The target is a bacterial HMA domain-containing protein.

Target sequence: MTKVEVNYEFTAPFEEAWTGAIERLHGIYGMQLIQLAPGLDRLKVGFDASRLKITDVESQLRQAGLPLRRVD

Starting minibinder sequence: SEEERILRLAIAYARHYINYVIRRLRRSRGESSAERRRTIRRAKRRMRRYFAEVAEEYGRTERFERVAEELLQ

Predicted structure:
């Protein structure tokens, strides 16, 4: 297992529908904990890099409707 | 109100986090019931801290404090 964490920020104000989307993303094989910052403005996404590529993760985030930009 | 919206969002996230921990424990092997209970208690403590941070970010209310206590009993 190769654990990777990537940080994103939301490019729009947080919406209630995104809590359900975040929960559903955990059902993806290789996805690990997804953490919402207390300011509701950033998302830390953990995944198993032996199962998912970062491009797969970002595709899933976009398909879920999450307006995100990667941050360092 | 805006406070109620923020509280609902924080509750939804906290439930999501705890549900994830529980699902992960179902997949693990070799852990005793006591070890599993400790992991869940640790997850609840983390969510109490998260609520405190949300309250600080958006202003503290009696409602935030009460929900944190109830969620993490």
């Amino acid at each position: 297992m190769t654990k990777v964490e990537v940080n994103y920020e939301f490019t729009a104000p947080f919406e209630e529908a995104w809590t359900g989307a975040i929960e559903r993303l955990h059902g993806i094989y290789g996805m690990q904990l997804i953490q919402l910052a207390p300011g509701l403005d950033r998302l830390k996404v953990g995944f198993d890099a032996s199962r998912l590529k970062i491009t797969d993760v970002e595709s899933q985030l976009r398909q879920a409707g999450l307006p995100l930009r990667r941050v360092d | 109100s805006e406070e109620e919206r923020i509280l609902r969002l924080a509750i939804a996230y906290a439930r999501h986090y705890i549900n994830y921990v529980i699902r992960r424990l179902r997949r693990s092997r070799g852990e005793s019931s006591a070890e599993r209970r400790r992991t869940i208690r640790r997850a609840k403590r983390r969510m109490r801290r998260y609520f405190a941070e949300v309250a600080e970010e958006y202003g503290r209310t009696e409602r935030f404090e009460r929900v944190a206590e109830e969620l993490l009993q």

Every structure and every effect on binding described here comes from computational prediction rather than measurement.

The first candidate, A12S+Y50F, is a far better predicted binder than the starting design. In the binder's first helix, S12 keeps alanine's contact with target T19, adds a hydrogen bond to it and reaches target E16. In the second helix, F50 gives up tyrosine's hydrogen bond to the target L36 backbone but nestles against L36, P38 and L40, a nonpolar patch suited to a ring without a hydroxyl. Either mutation could drive the gain, and both enter the baseline.

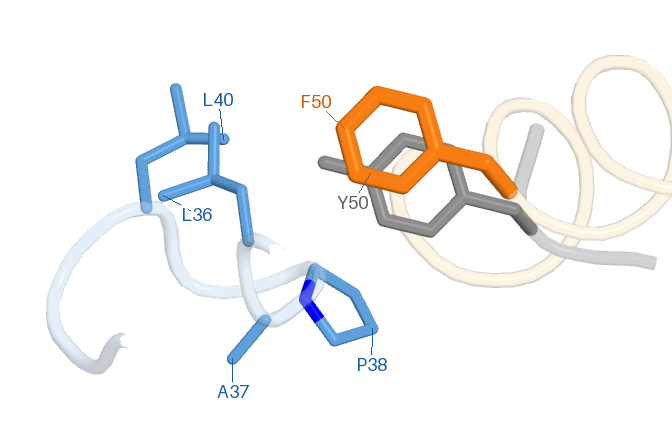
Y50F beside target L36, A37, P38 and L40, with the old side chain in gray, the new one in orange and target residues in blue. These views use one predicted model apiece and draw its polar contacts as dashes; the text counts only contacts that most of the models share.

H16Y is predicted to diminish binding sharply. Binder H16 lies against target T19, G20 and E23 and hydrogen-bonds to E23. Tyrosine loses that bond and shifts toward I22, H26 and the I34 backbone, suggesting that the compact histidine fits this stretch of target helix better.

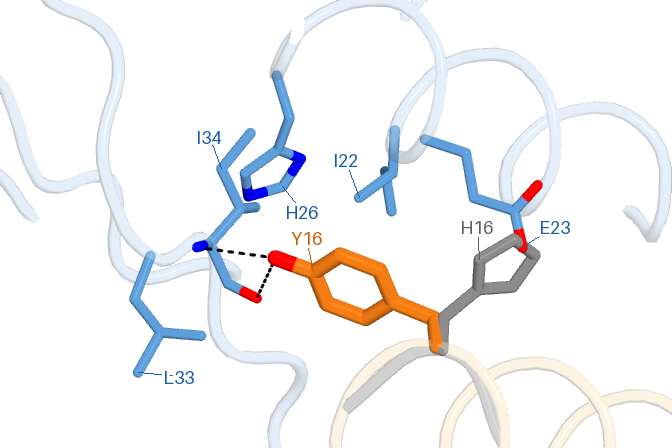
H16Y near target I22, E23, H26 and I34, with the old binder laid onto the new pose.

V54F also yields a much poorer predicted binder. Valine in the second helix rests on target P38, and phenylalanine extends to L40 as well. However, binder S12, Y17 and E57 each lose a contact, so the extra bulk may disturb how the helices sit.

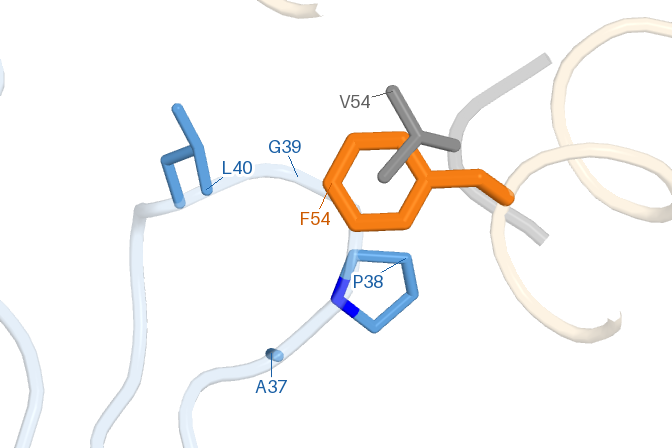
V54F beside target P38, G39 and L40.

Y58H is predicted to boost binding and joins the baseline. The contacts do not explain why: tyrosine touches target G39 and hydrogen-bonds to its backbone, whereas histidine finds no lasting partner in this candidate.

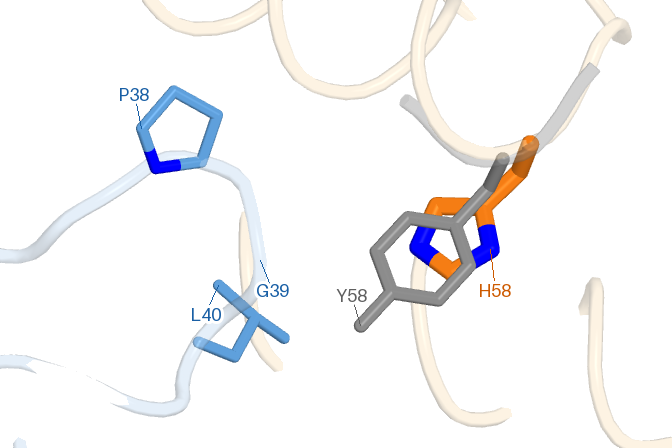
Y58H near target P38, G39 and L40.

With Y13N, predicted binding diminishes. Binder Y13 spans target T19 and L36 and hydrogen-bonds to the L36 backbone. Asparagine keeps only a contact with L36, probably because it is too short to bridge the target's helix and strand.

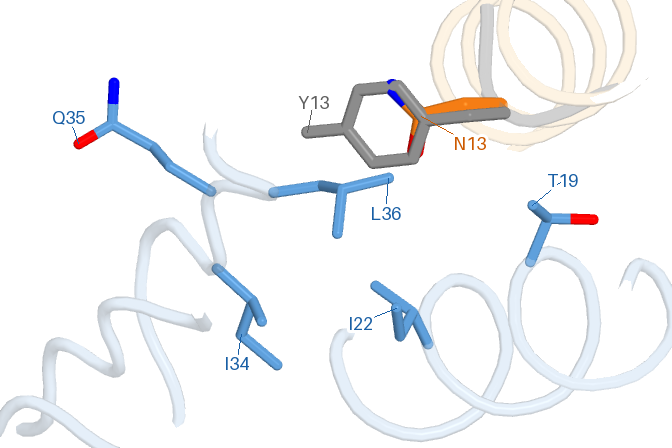
Y13N among target T19, I34, Q35 and L36.

R46Y makes a better predicted binder and is carried forward. Arginine in the second helix only grazes target L33 and Q35, while tyrosine lies against Q35 and hydrogen-bonds to the L36 backbone. Binder F50 also gains contact with target A37 and L40. A rigid ring with a polar tip seems to suit this strand better than a flexible, charged chain.

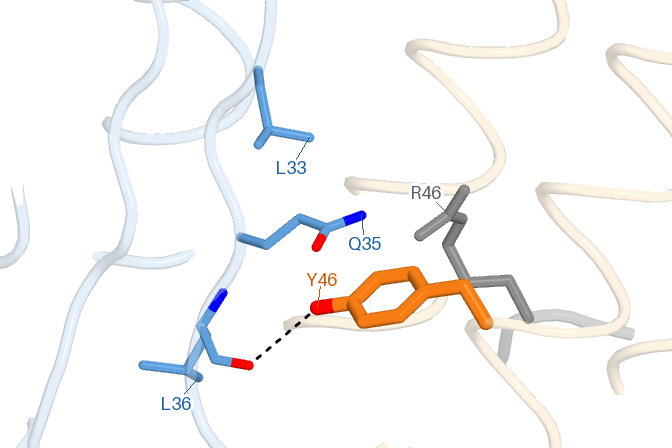
R46Y beside target L33, Q35 and L36.

L9E+R23A is a far poorer predicted binder, and no reliable bound arrangement emerges. In the baseline, binder L9 sits against target F14, E16 and L40, and binder R23 forms a salt bridge with target E23. The pair puts a negative charge beside nonpolar and acidic residues and removes a favorable charge pairing. Either change could be responsible.

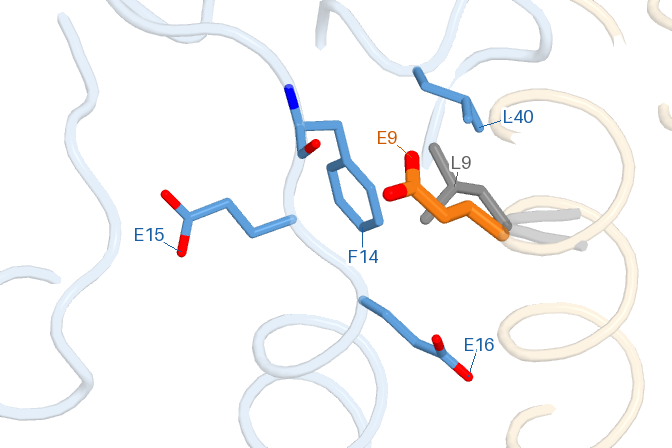
L9E near target F14, E16 and L40.

R8H+Y13W+F50L is predicted to diminish binding greatly. Binder H8 hydrogen-bonds to target E16, which arginine only brushed. W13 spreads onto target I22, I34 and Q35 but lacks tyrosine's bond to the L36 backbone, and L50 retains only P38 from the patch that phenylalanine covered. The losses may outweigh the new contacts, though no single mutation can be blamed.

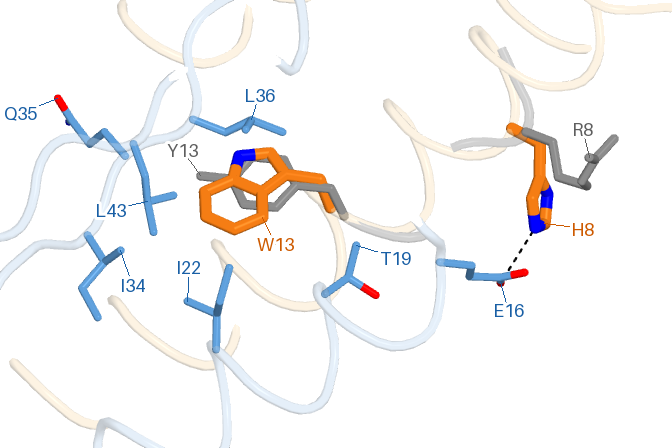
Y13W and R8H with target E16, T19, I22, I34, Q35 and L36.

Y17M gives a poorer predicted binder. Tyrosine in the first helix only skims target I34 and Q35, and methionine turns to H26 instead. The cost may be indirect, since binder Y46 loses its hold on target Q35 and L36, and F50 loses A37.

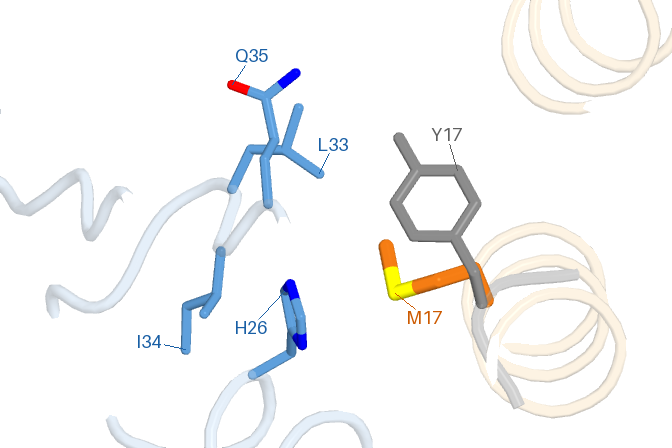
Y17M near target H26, I34 and Q35.

For S12A+Y20R+Y46R, predicted binding falls steeply. Binder R20 keeps tyrosine's contact with target H26, adds a hydrogen bond to it and reaches E23. Meanwhile, A12 cannot hydrogen-bond to target T19, and R46 makes no lasting contact. Because R46Y helped on its own, its reversal plausibly accounts for part of the drop.

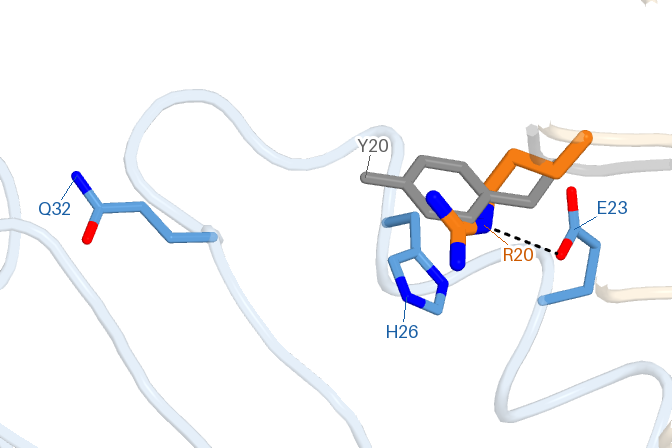
Y20R beside target E23 and H26.

Y17N+Y20I+E57I leaves predicted binding essentially unchanged, and the baseline stands. Binder N17 loses tyrosine's marginal contacts, I20 touches target E23 as well as H26, and I57 settles against P38, while Y46 loses its backbone hydrogen bond. These positions may be tolerant, or the gains and losses may cancel.

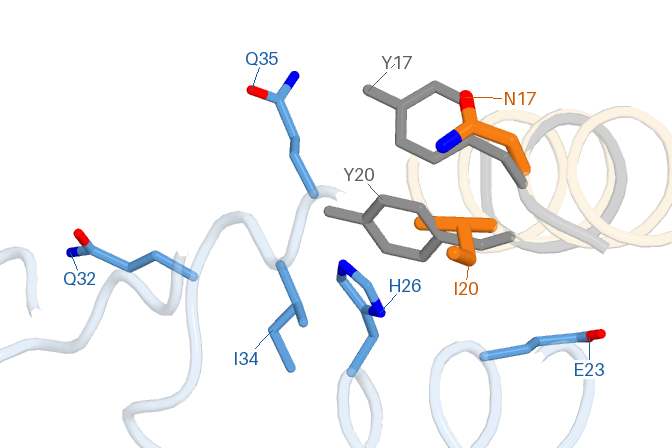
Y20I and Y17N near target E23, H26, I34 and Q35.

F50V is a much poorer predicted binder, with no dependable placement on the target. Phenylalanine covers target L36, A37, P38 and L40. Valine is also nonpolar but much shorter, so this patch appears to need size as well as hydrophobicity.

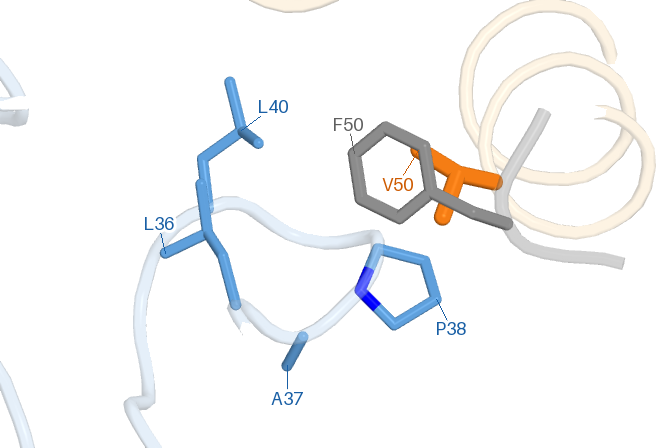
F50V near target L36, A37, P38 and L40.

R23I+F50H is likewise predicted to diminish binding by a wide margin. Binder I23 cannot form the salt bridge with target E23, and the smaller, more polar H50 makes only glancing contact with L36, A37 and P38. The result fits a preference for a large nonpolar ring at position 50, although the lost charge pair may contribute.

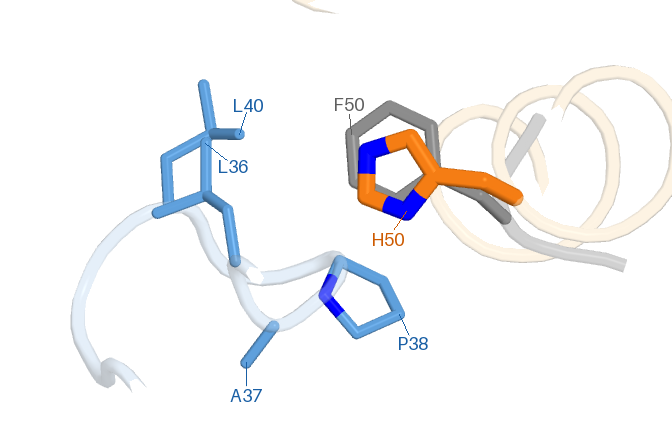
F50H near target L36, A37, P38 and L40.

The candidate H16L+E53M is a poorer predicted binder. Binder M53 rests on target P38 just as glutamate did. L16 stays against target T19 and E23 but cannot hydrogen-bond, and binder S12 loses its own bond to T19. Together with H16Y, this hints that histidine's bond to E23 matters, though E53M is not tested separately.

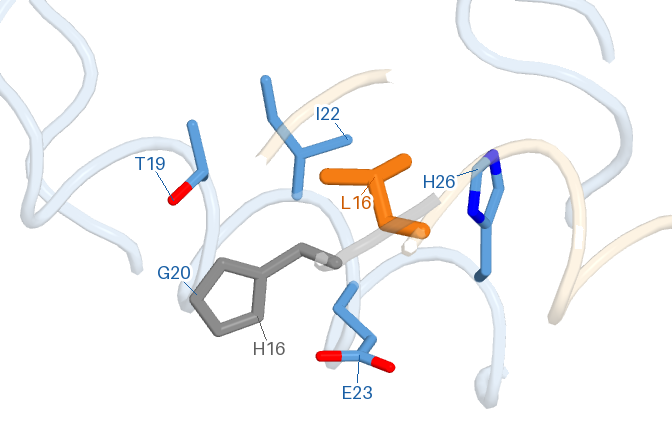
H16L among target T19, G20, I22 and E23.

L9I+Y17M+R45A is predicted to boost binding, and all three mutations enter the baseline. Binder I9 keeps leucine's contacts with target F14, E16 and L40, M17 again meets H26, and position 45 has no lasting target contact before or after. Binder Y20 gains target E23, while Y46 trades its backbone bond for one to Q35. Since Y17M alone was unfavorable, the benefit presumably comes from the other mutations or from the combination, but the contacts do not settle which.

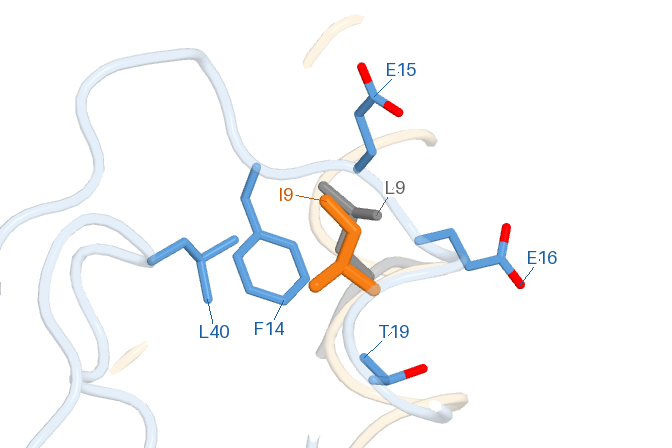
L9I beside target F14, E16 and L40.

I6V makes no appreciable difference to predicted binding and is not kept. Both side chains touch target L40 from the start of the binder's first helix, so isoleucine's extra carbon appears dispensable.

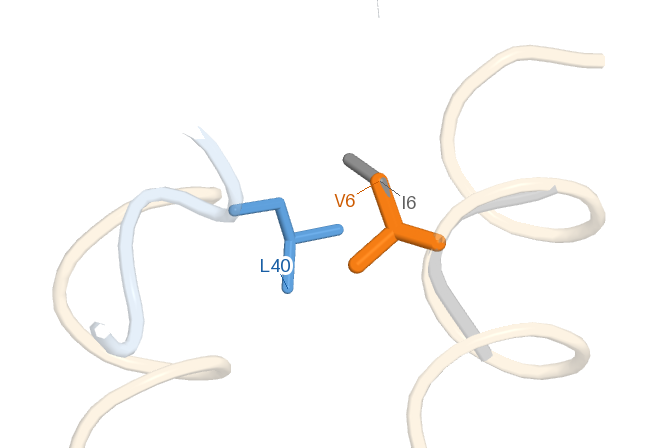
I6V beside target L40.

V67L is predicted to diminish binding. Neither residue engages the target from this position in the third helix, yet binder Y20 loses contact with target E23 and Y46 loses its bond to Q35. The larger side chain may subtly shift the binder's helices.

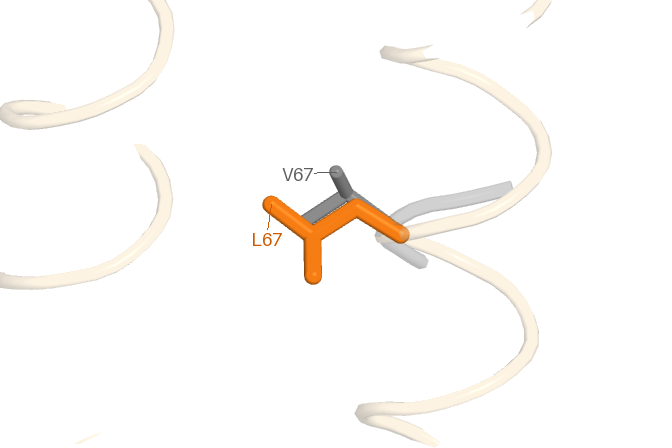
V67L, with no target residue close enough to be drawn.

The best design overall carries L9I+A12S+Y17M+R45A+R46Y+Y50F+Y58H. It is a far better predicted binder than the starting design, and its interface is modelled with confidence.

Final sequence: SEEERILRIAISYARHMINYVIRRLRRSRGESSAERRRTIRRAKAYMRRFFAEVAEEHGRTERFERVAEELLQ

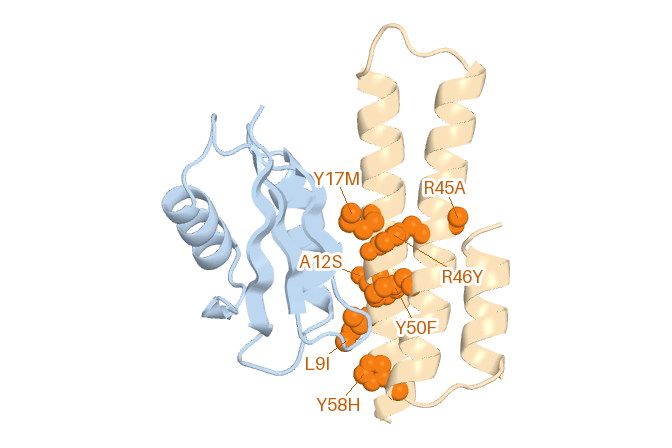
The final complex, with the target in pale blue, the binder in pale orange and side chains that differ from the start as orange spheres.

The predictions favor a binder whose first helix follows the target's helix while its second covers the strand and loop from Q35 to L40. Along the first, they favor an aliphatic residue at position 9 against target F14 and L40, a small hydroxyl at 12 for T19, and tyrosine at 13 to bridge T19 and L36. Histidine at 16 and arginine at 23 complement target E23, and arginine at 8 pairs with target E16. The evidence for positions 9, 12 and 23 comes only from combined mutations.

Along the second helix, the predictions favor phenylalanine at 50 against target L36 and P38, tyrosine at 46 beside Q35, and a compact residue at 54. Histidine is preferred to tyrosine at 58, where it reaches target P38 and G39 in the final model. The changes to avoid are a smaller or more polar residue at 50, a short one at 13, a bulky ring at 16 or 54, added bulk at 67 and, probably, a negative charge at 9.